The target was a bacterial protein of the MazG nucleotide pyrophosphohydrolase family, possibly a single domain of it: MSNLNDLAHDCHADNQHWWHDPATGARLNRNKGELLALIHSEVSECLEGERKNLMDTHLPHRKMAEVELADILIRVFDYAGAYGYDLDGAVAEKRAYNKQRADHKAEARLAANGKQF

The starting binder was a 114-residue nanobody, numbered here sequentially rather than by an antibody scheme: QVQLVESGGGLVQAGGSLRLSCAASGSVGNIRLWGWYRQAPGKQRELVAAISRSGFTIYADSVKGRFTLSRDNAKNTVYLQMNSLKPEDTAVYYCNVVAPYSYWGQGTQVTVSS

Folding the sequences together gives this model.
Amino acid sequence: MSNLNDLAHDCHADNQHWWHDPATGARLNRNKGELLALIHSEVSECLEGERKNLMDTHLPHRKMAEVELADILIRVFDYAGAYGYDLDGAVAEKRAYNKQRADHKAEARLAANGKQF
Amino acid sequence: QVQLVESGGGLVQAGGSLRLSCAASGSVGNIRLWGWYRQAPGKQRELVAAISRSGFTIYADSVKGRFTLSRDNAKNTVYLQMNSLKPEDTAVYYCNVVAPYSYWGQGTQVTVSS
Repeated sequence: MSNLNDLAHDCHADNQHWWHDPATGARLNRNKGELLALIHSEVSECLEGERKNLMDTHLPHRKMAEVELADILIRVFDYAGAYGYDLDGAVAEKRAYNKQRADHKAEARLAANGKQF
Repeated sequence: QVQLVESGGGLVQAGGSLRLSCAASGSVGNIRLWGWYRQAPGKQRELVAAISRSGFTIYADSVKGRFTLSRDNAKNTVYLQMNSLKPEDTAVYYCNVVAPYSYWGQGTQVTVSS
């Protein structure tokens, strides 16, 4: 069963040629701003696919938006793999935090009957 | 292969304006991302503004409302209009394209005096 960190490792491994100079083989010091801007560009392609109800050009049995969501994920995993981020841990902690806030609002509503947060 | 030529840098007083240009040549048919980055002495190169193939633009928070990125596809050129310049905008500004490899220009100096 693949987890997020396994996908980060695999996507970064699949993408190694983008991380090396094609002429010299040297590891590139890629710019994090550029990499994150490329993720934004996939989000904008996803939006266009949804707005126009397009099918994907390369995987024509899938909606363009679905393929662009996959492209977003692949870029996120490549980034996390490149820089050693723990996506499994971060996602688990954030989900627990989000659940605690929902539970806190429910308890506050019952106890205080309407205080805003 | 993509070649980039930046122009438009220089010295300007705070509150002034500059317009940077970046002309691309070579294999320009597959540009996915095109933008400007800057690097001040002792700092990392940071994104200023970028435009995607679909026309979506991204700006650093520090420049929103003051800088405008535009492109002219007929001339294969992007422009960065920089208004209300501040001393903290002083840096070497680099043009970048991703097509699909990343290509960088040589940089143009922008100096904003107080």

The site centered on a helical stretch of the target, where nonpolar A37 and L38 lay among polar H40, S41 and S44 and acidic E34, E42 and E45. Target residues H17, W18, H20 and P22 formed a second patch. All structures and outcomes described here were computed, with designs judged at their predicted interfaces, and none was measured.

## Mutant 1: I58V + Y101R

The I58V + Y101R substitutions enhanced predicted affinity for the target. In CDR3, Y101 had rested against target W18 and P22. Arginine preserved that packing and added hydrogen bonds to the backbone of target H17 and H20, plausibly because it combines a long aliphatic stem with a tip rich in donors. In CDR2, the smaller V58 kept target H40 but lost A37, while framework L47 gained contact with target G33. This mutant became the current lead.

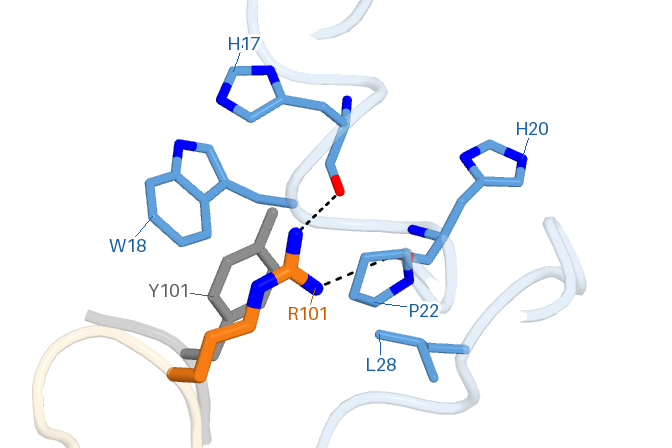
Y101R, with the old side chain in gray, the new in orange, and target H17, W18, H20 and P22 in blue. In every panel, a dashed line is a polar contact in that particular model; the description keeps to bonds found in a majority of the models.

## Mutant 2: L33I + R101H

The sequence containing L33I + R101H was predicted to bind far more loosely than the current lead. No reliable pose emerged, so only the earlier contacts offered clues. In CDR1, L33 had lain against target A37 and L38, where a β-branched isomer might fit poorly. Histidine probably lacked the reach of R101 toward the target backbone. Neither edit was kept.

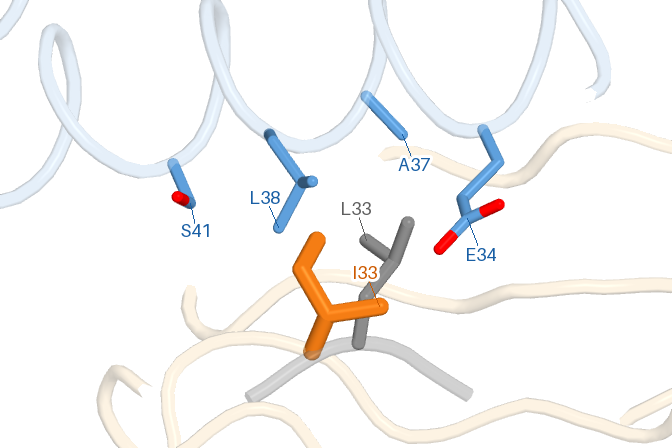
L33I beside target E34, A37, L38 and S41.

## Mutant 3: R32K + F56S

Applied to the current lead, R32K + F56S favored binding in the model. In CDR1, R32 lay near the like charge of target R75 and no longer showed its starting salt bridge to target E42. Lysine restored that bridge and leaned on target L38, though R75 remained close. In CDR2, serine exchanged the packing of F56 against target H40 and S44 for a hydrogen bond to S44. Either change could have helped, and both entered the current lead.

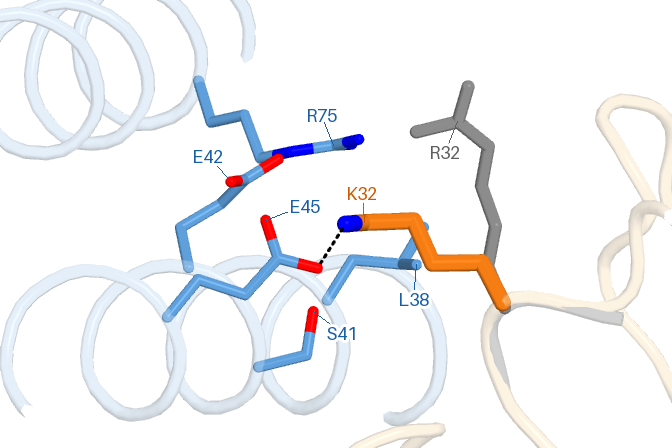
R32K among target L38, E42, E45 and R75.

## Mutant 4: S54A + P100N

With S54A + P100N, binding was expected to be poorer. In CDR2, alanine settled against target S44, which serine had only grazed. In CDR3, however, asparagine largely lost the proline's contact with target W18, and neighboring R101 lost both its W18 packing and its backbone hydrogen bonds. The rigid proline may have held the loop in position. The current lead stood.

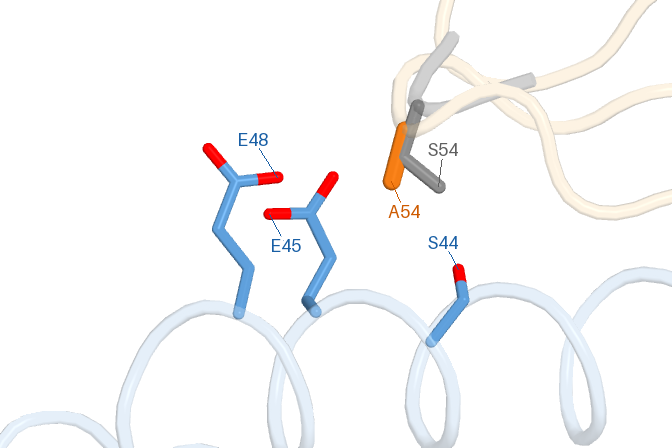
S54A near target S44, E45 and E48.

## Mutant 5: K32V + S102V

For the K32V + S102V mutant, the computed strength of binding shrank sharply, and the pair was dropped. The binder could not be placed with confidence. Valine could supply neither the salt bridge from K32 to target E42 nor the hydrogen bond from CDR3 residue S102 to target E34, so both carboxylates probably lost a partner.

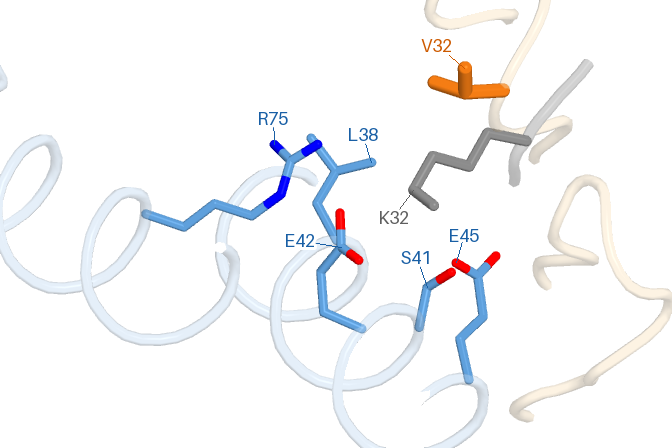
K32V with target L38, E42, E45 and R75.

## Mutant 6: V58L + R101Q

The V58L + R101Q substitutions reduced predicted affinity and were not retained. Leucine reached target A37 as well as H40. Glutamine still touched target W18 but lost P22 and the hydrogen bonds to H17 and H20. The losses from this shorter, neutral side chain apparently outweighed the added packing at position 58.

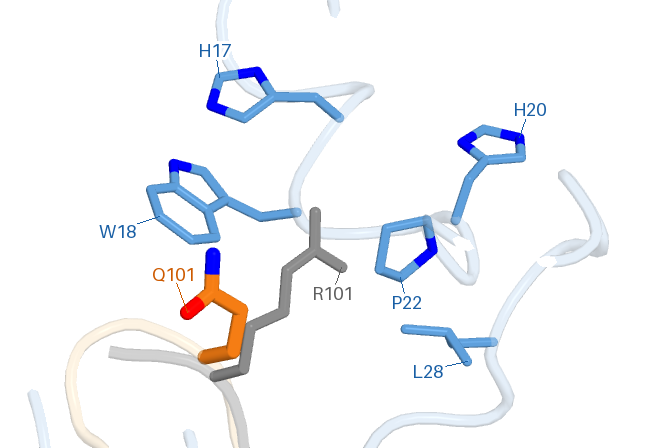
R101Q facing target H17, W18, H20 and P22.

## Mutant 7: L33T + T57D

The sequence containing L33T + T57D bound far more loosely in the prediction, with no dependable pose, and was set aside. Threonine offered target A37 and L38 less nonpolar surface than leucine had. T57 in CDR2 had made no consistent contact, but a new negative charge near an acidic site could also have been costly.

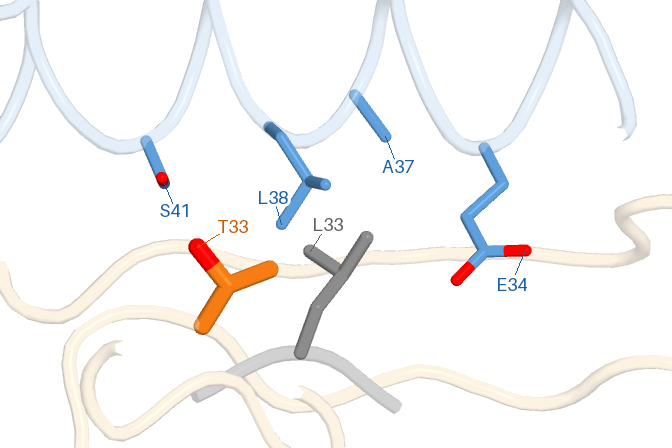
L33T alongside target E34, A37, L38 and S41.

## Mutant 8: A50F + V58N

Applied to the current lead, A50F + V58N disfavored modelled binding. In CDR2, A50 had only brushed target A37, whereas phenylalanine covered both A37 and H40. Asparagine nearly gave up the valine's contact with H40, and framework Y37 gained a hydrogen bond to the backbone of target E34. These mixed changes did not clearly explain the decline. The lead was unchanged.

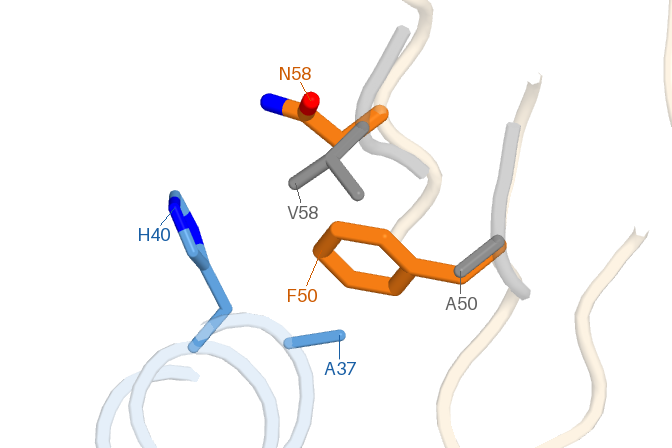
A50F + V58N next to target A37 and H40.

## Mutant 9: L33M + R101P

With L33M + R101P, binding was expected to be much poorer, and no convincing complex was found. Proline could not donate the hydrogen bonds that R101 had made to target H17 and H20, and it may have distorted CDR3. Flexible methionine may also have fitted target A37 and L38 less snugly than leucine. Both edits were discarded.

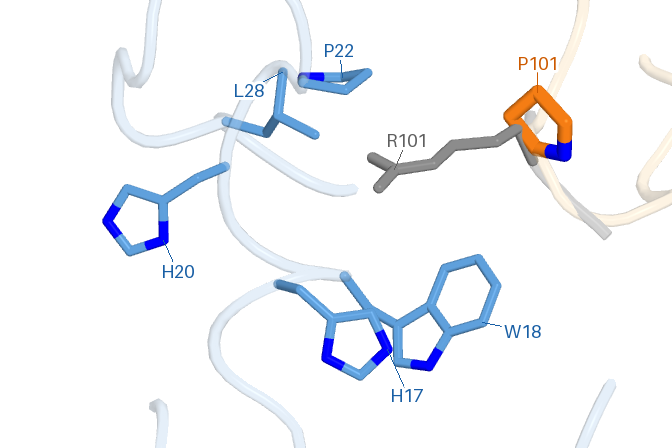
R101P laid onto the earlier design's pose, with target H17, W18, H20 and P22.

## Mutant 10: L33H + A50P

For the L33H + A50P mutant, predicted binding strength fell steeply, leaving the pose uncertain and the current lead in place. Histidine put a polar ring where leucine had met target A37 and L38. A50 had made little contact, but proline, lacking a backbone NH, could have disturbed the nanobody's own β-strand.

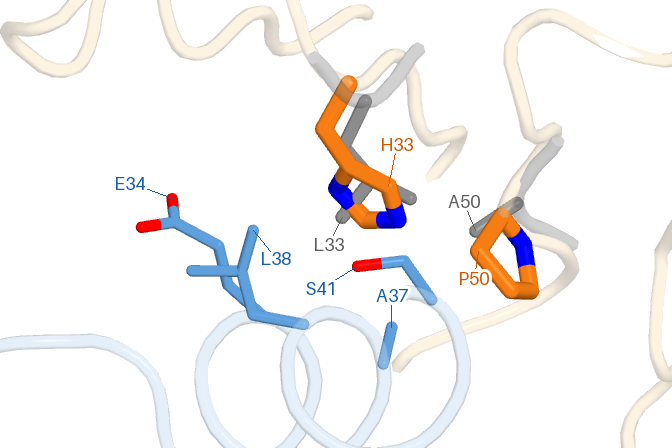
L33H + A50P superimposed on the earlier design's pose, with target E34, A37, L38 and S41.

## Mutant 11: T57S + S102R

The T57S + S102R substitutions lowered computed affinity and were not kept. Position 57 still had no lasting contact. Arginine replaced the serine's hydrogen bond to target E34 with a salt bridge, but approached positively charged target R30. The binder also shifted: its L33 left target A37 and met E34, its Y37 lost target N31 and hydrogen-bonded to E34, and its K32 drew away from target R75 and gained a backbone hydrogen bond with S41. Repulsion and displacement may have cost more than the new bonds returned.

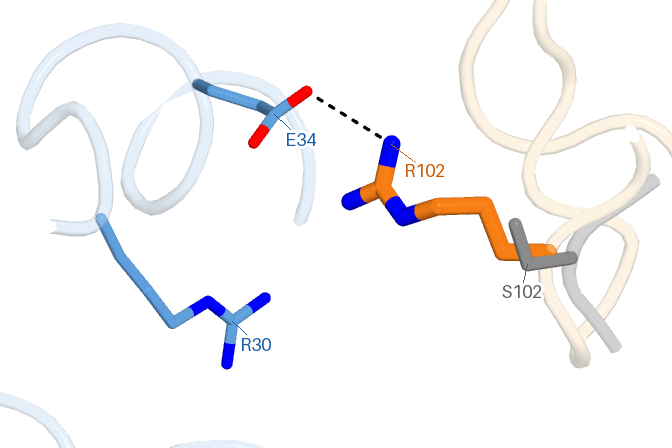
S102R with target R30 and E34, the old binder laid onto the new pose.

## Mutant 12: K32R + S54T

The sequence containing K32R + S54T was predicted to bind about as tightly as the current lead, which was retained. Arginine kept the salt bridge to target E42 but lost L38, while threonine added packing against target S44 and E45. Either both edits mattered little or their effects offset each other.

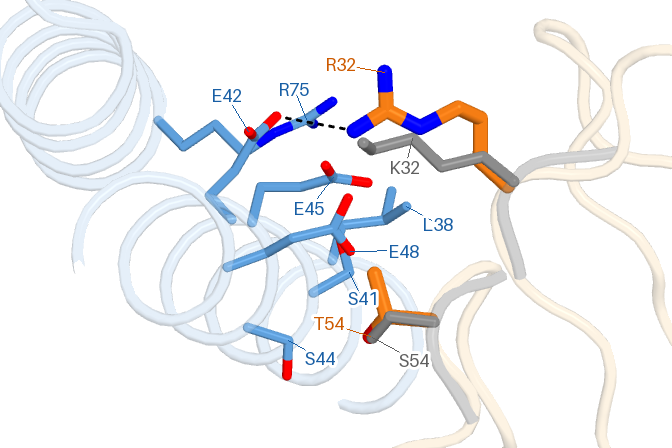
K32R + S54T amid target L38, E42, S44, E45 and R75.

## Mutant 13: S56G + S102D

Applied to the current lead, S56G + S102D strongly disfavored predicted binding and yielded no trustworthy pose. Glycine removed the hydroxyl that had bonded to target S44. Aspartate placed a negative charge where S102 had bonded to target E34, probably turning an attraction into a repulsion. The mutant was dropped.

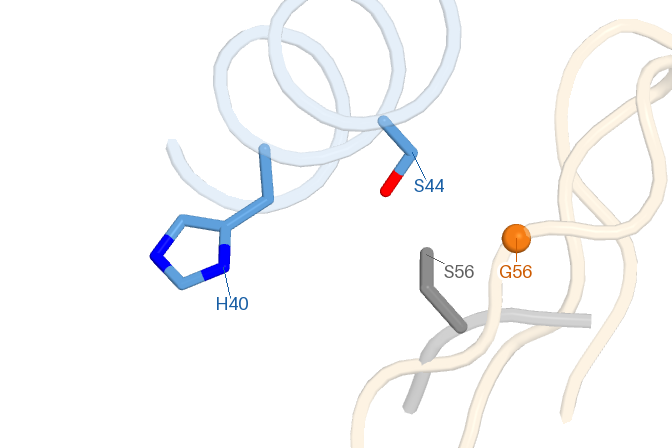
S56G beside target H40 and S44.

## Mutant 14: S56G + N96D

With S56G + N96D, binding was expected to be better, and this mutant became the current lead. The contacts did not readily explain why. G56 merely grazed target S44, and at the base of CDR3, aspartate traded the asparagine's hydrogen bond to target E34 for a close like charge. The one visible gain was binder S54 settling against S44. Since S56G was tolerated here, S102D seemed the likelier cause of the preceding loss.

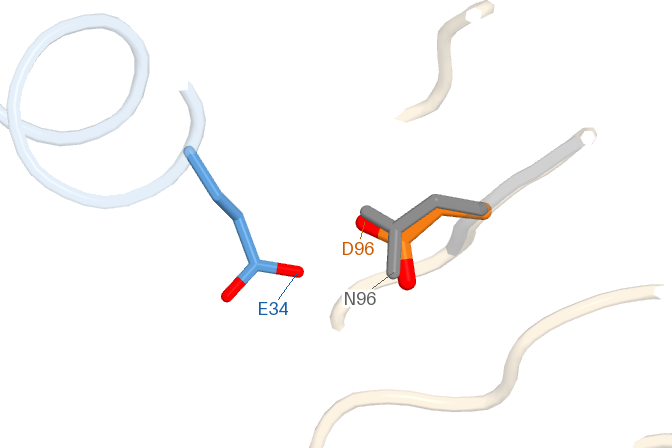
N96D near target E34.

## Mutant 15: R53I + D96E

For the R53I + D96E mutant, modelled binding strength shrank greatly, and no pose was credible. Isoleucine could not maintain the salt bridge from CDR2 residue R53 to target E45, and the longer glutamate may have pushed its charge nearer target E34. Neither edit was carried forward.

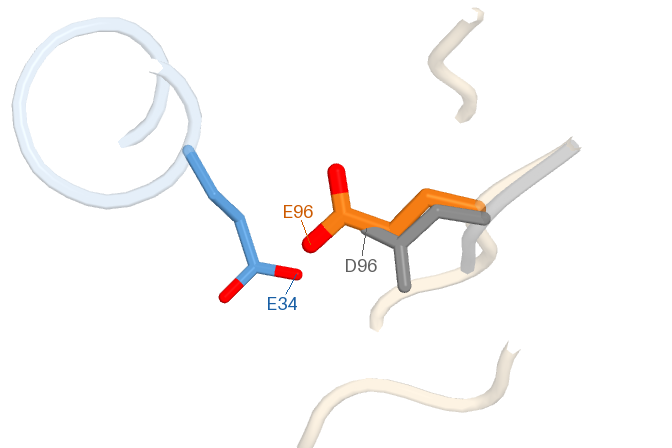
D96E overlaid on the earlier design's pose, with target E34.

## Mutant 16: R53Y + S102M

The R53Y + S102M substitutions severely reduced predicted affinity, leaving the binder's placement unresolved. Tyrosine lacked the charge that had paired with target E45, and methionine lacked the hydroxyl that had bonded to target E34. Either loss could have been responsible, and the current lead stood.

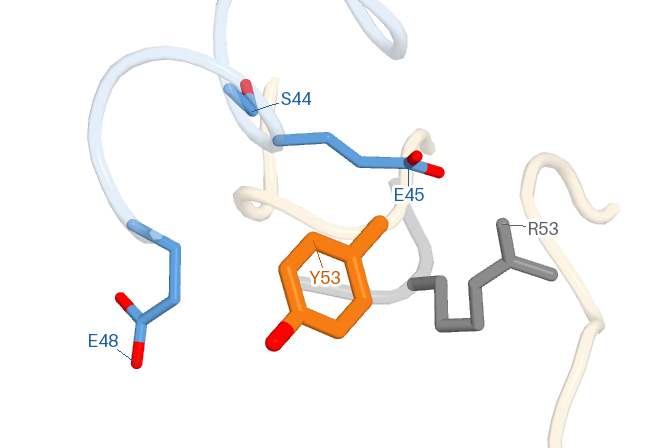
R53Y facing target S44, E45 and E48.

## Mutant 17: L33V + S54G

The sequence containing L33V + S54G was computed to bind much more loosely, without a well-defined pose, and was rejected. Valine may have been too short to span target A37 and L38. Glycine removed the side chain resting on target S44 and perhaps loosened CDR2.

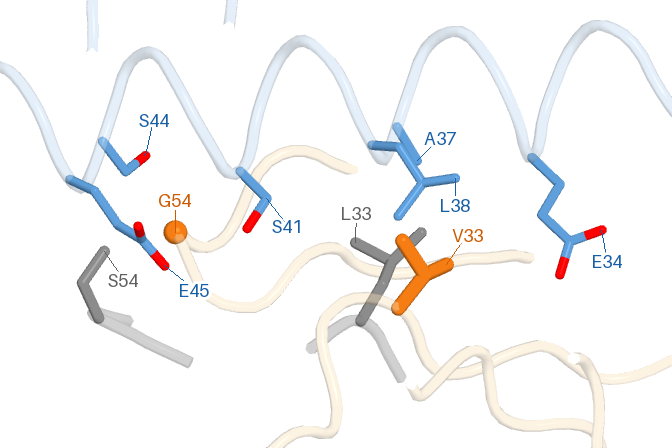
L33V + S54G with target A37, L38, S41 and S44.

## What the predictions favored

The best design was mutant 14, carrying R32K + S56G + I58V + N96D + Y101R. Its predicted binding was far better than that of the starting nanobody, although its interface was modelled with only moderate confidence.

Its sequence was: QVQLVESGGGLVQAGGSLRLSCAASGSVGNIKLWGWYRQAPGKQRELVAAISRSGGTVYADSVKGRFTLSRDNAKNTVYLQMNSLKPEDTAVYYCDVVAPRSYWGQGTQVTVSS

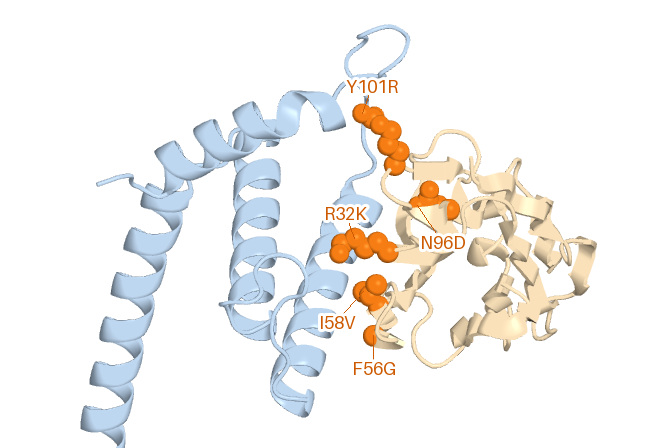
The final complex, with the target in pale blue, the binder in pale orange, and side chains that differ from the start as orange spheres.

Because edits came in pairs, preferences at single positions remained inferences. Along the target helix, the predictions favored leucine at binder position 33, against A37 and L38, and every mutant that replaced it, even conservatively, fared far worse. Around it they favored partners for the target's glutamates: lysine or arginine at 32 for E42, arginine at 53 for E45, and a small, neutral donor, serine, at 102 for E34. At the W18 patch they favored proline at 100 followed by arginine at 101, which could both pack and reach the target backbone.

Binder positions 54 and 56 accepted small side chains, and valine at 58 sufficed to meet target H40. Binder Y37, R45, L47, S52, V98 and W104 also made contacts but were never varied, and the place of D96 in the best design remained unexplained. The predictions argued against replacing L33 or P100, removing the positive charge at 32, 53 or 101, and putting a charged or hydrophobic residue at 102.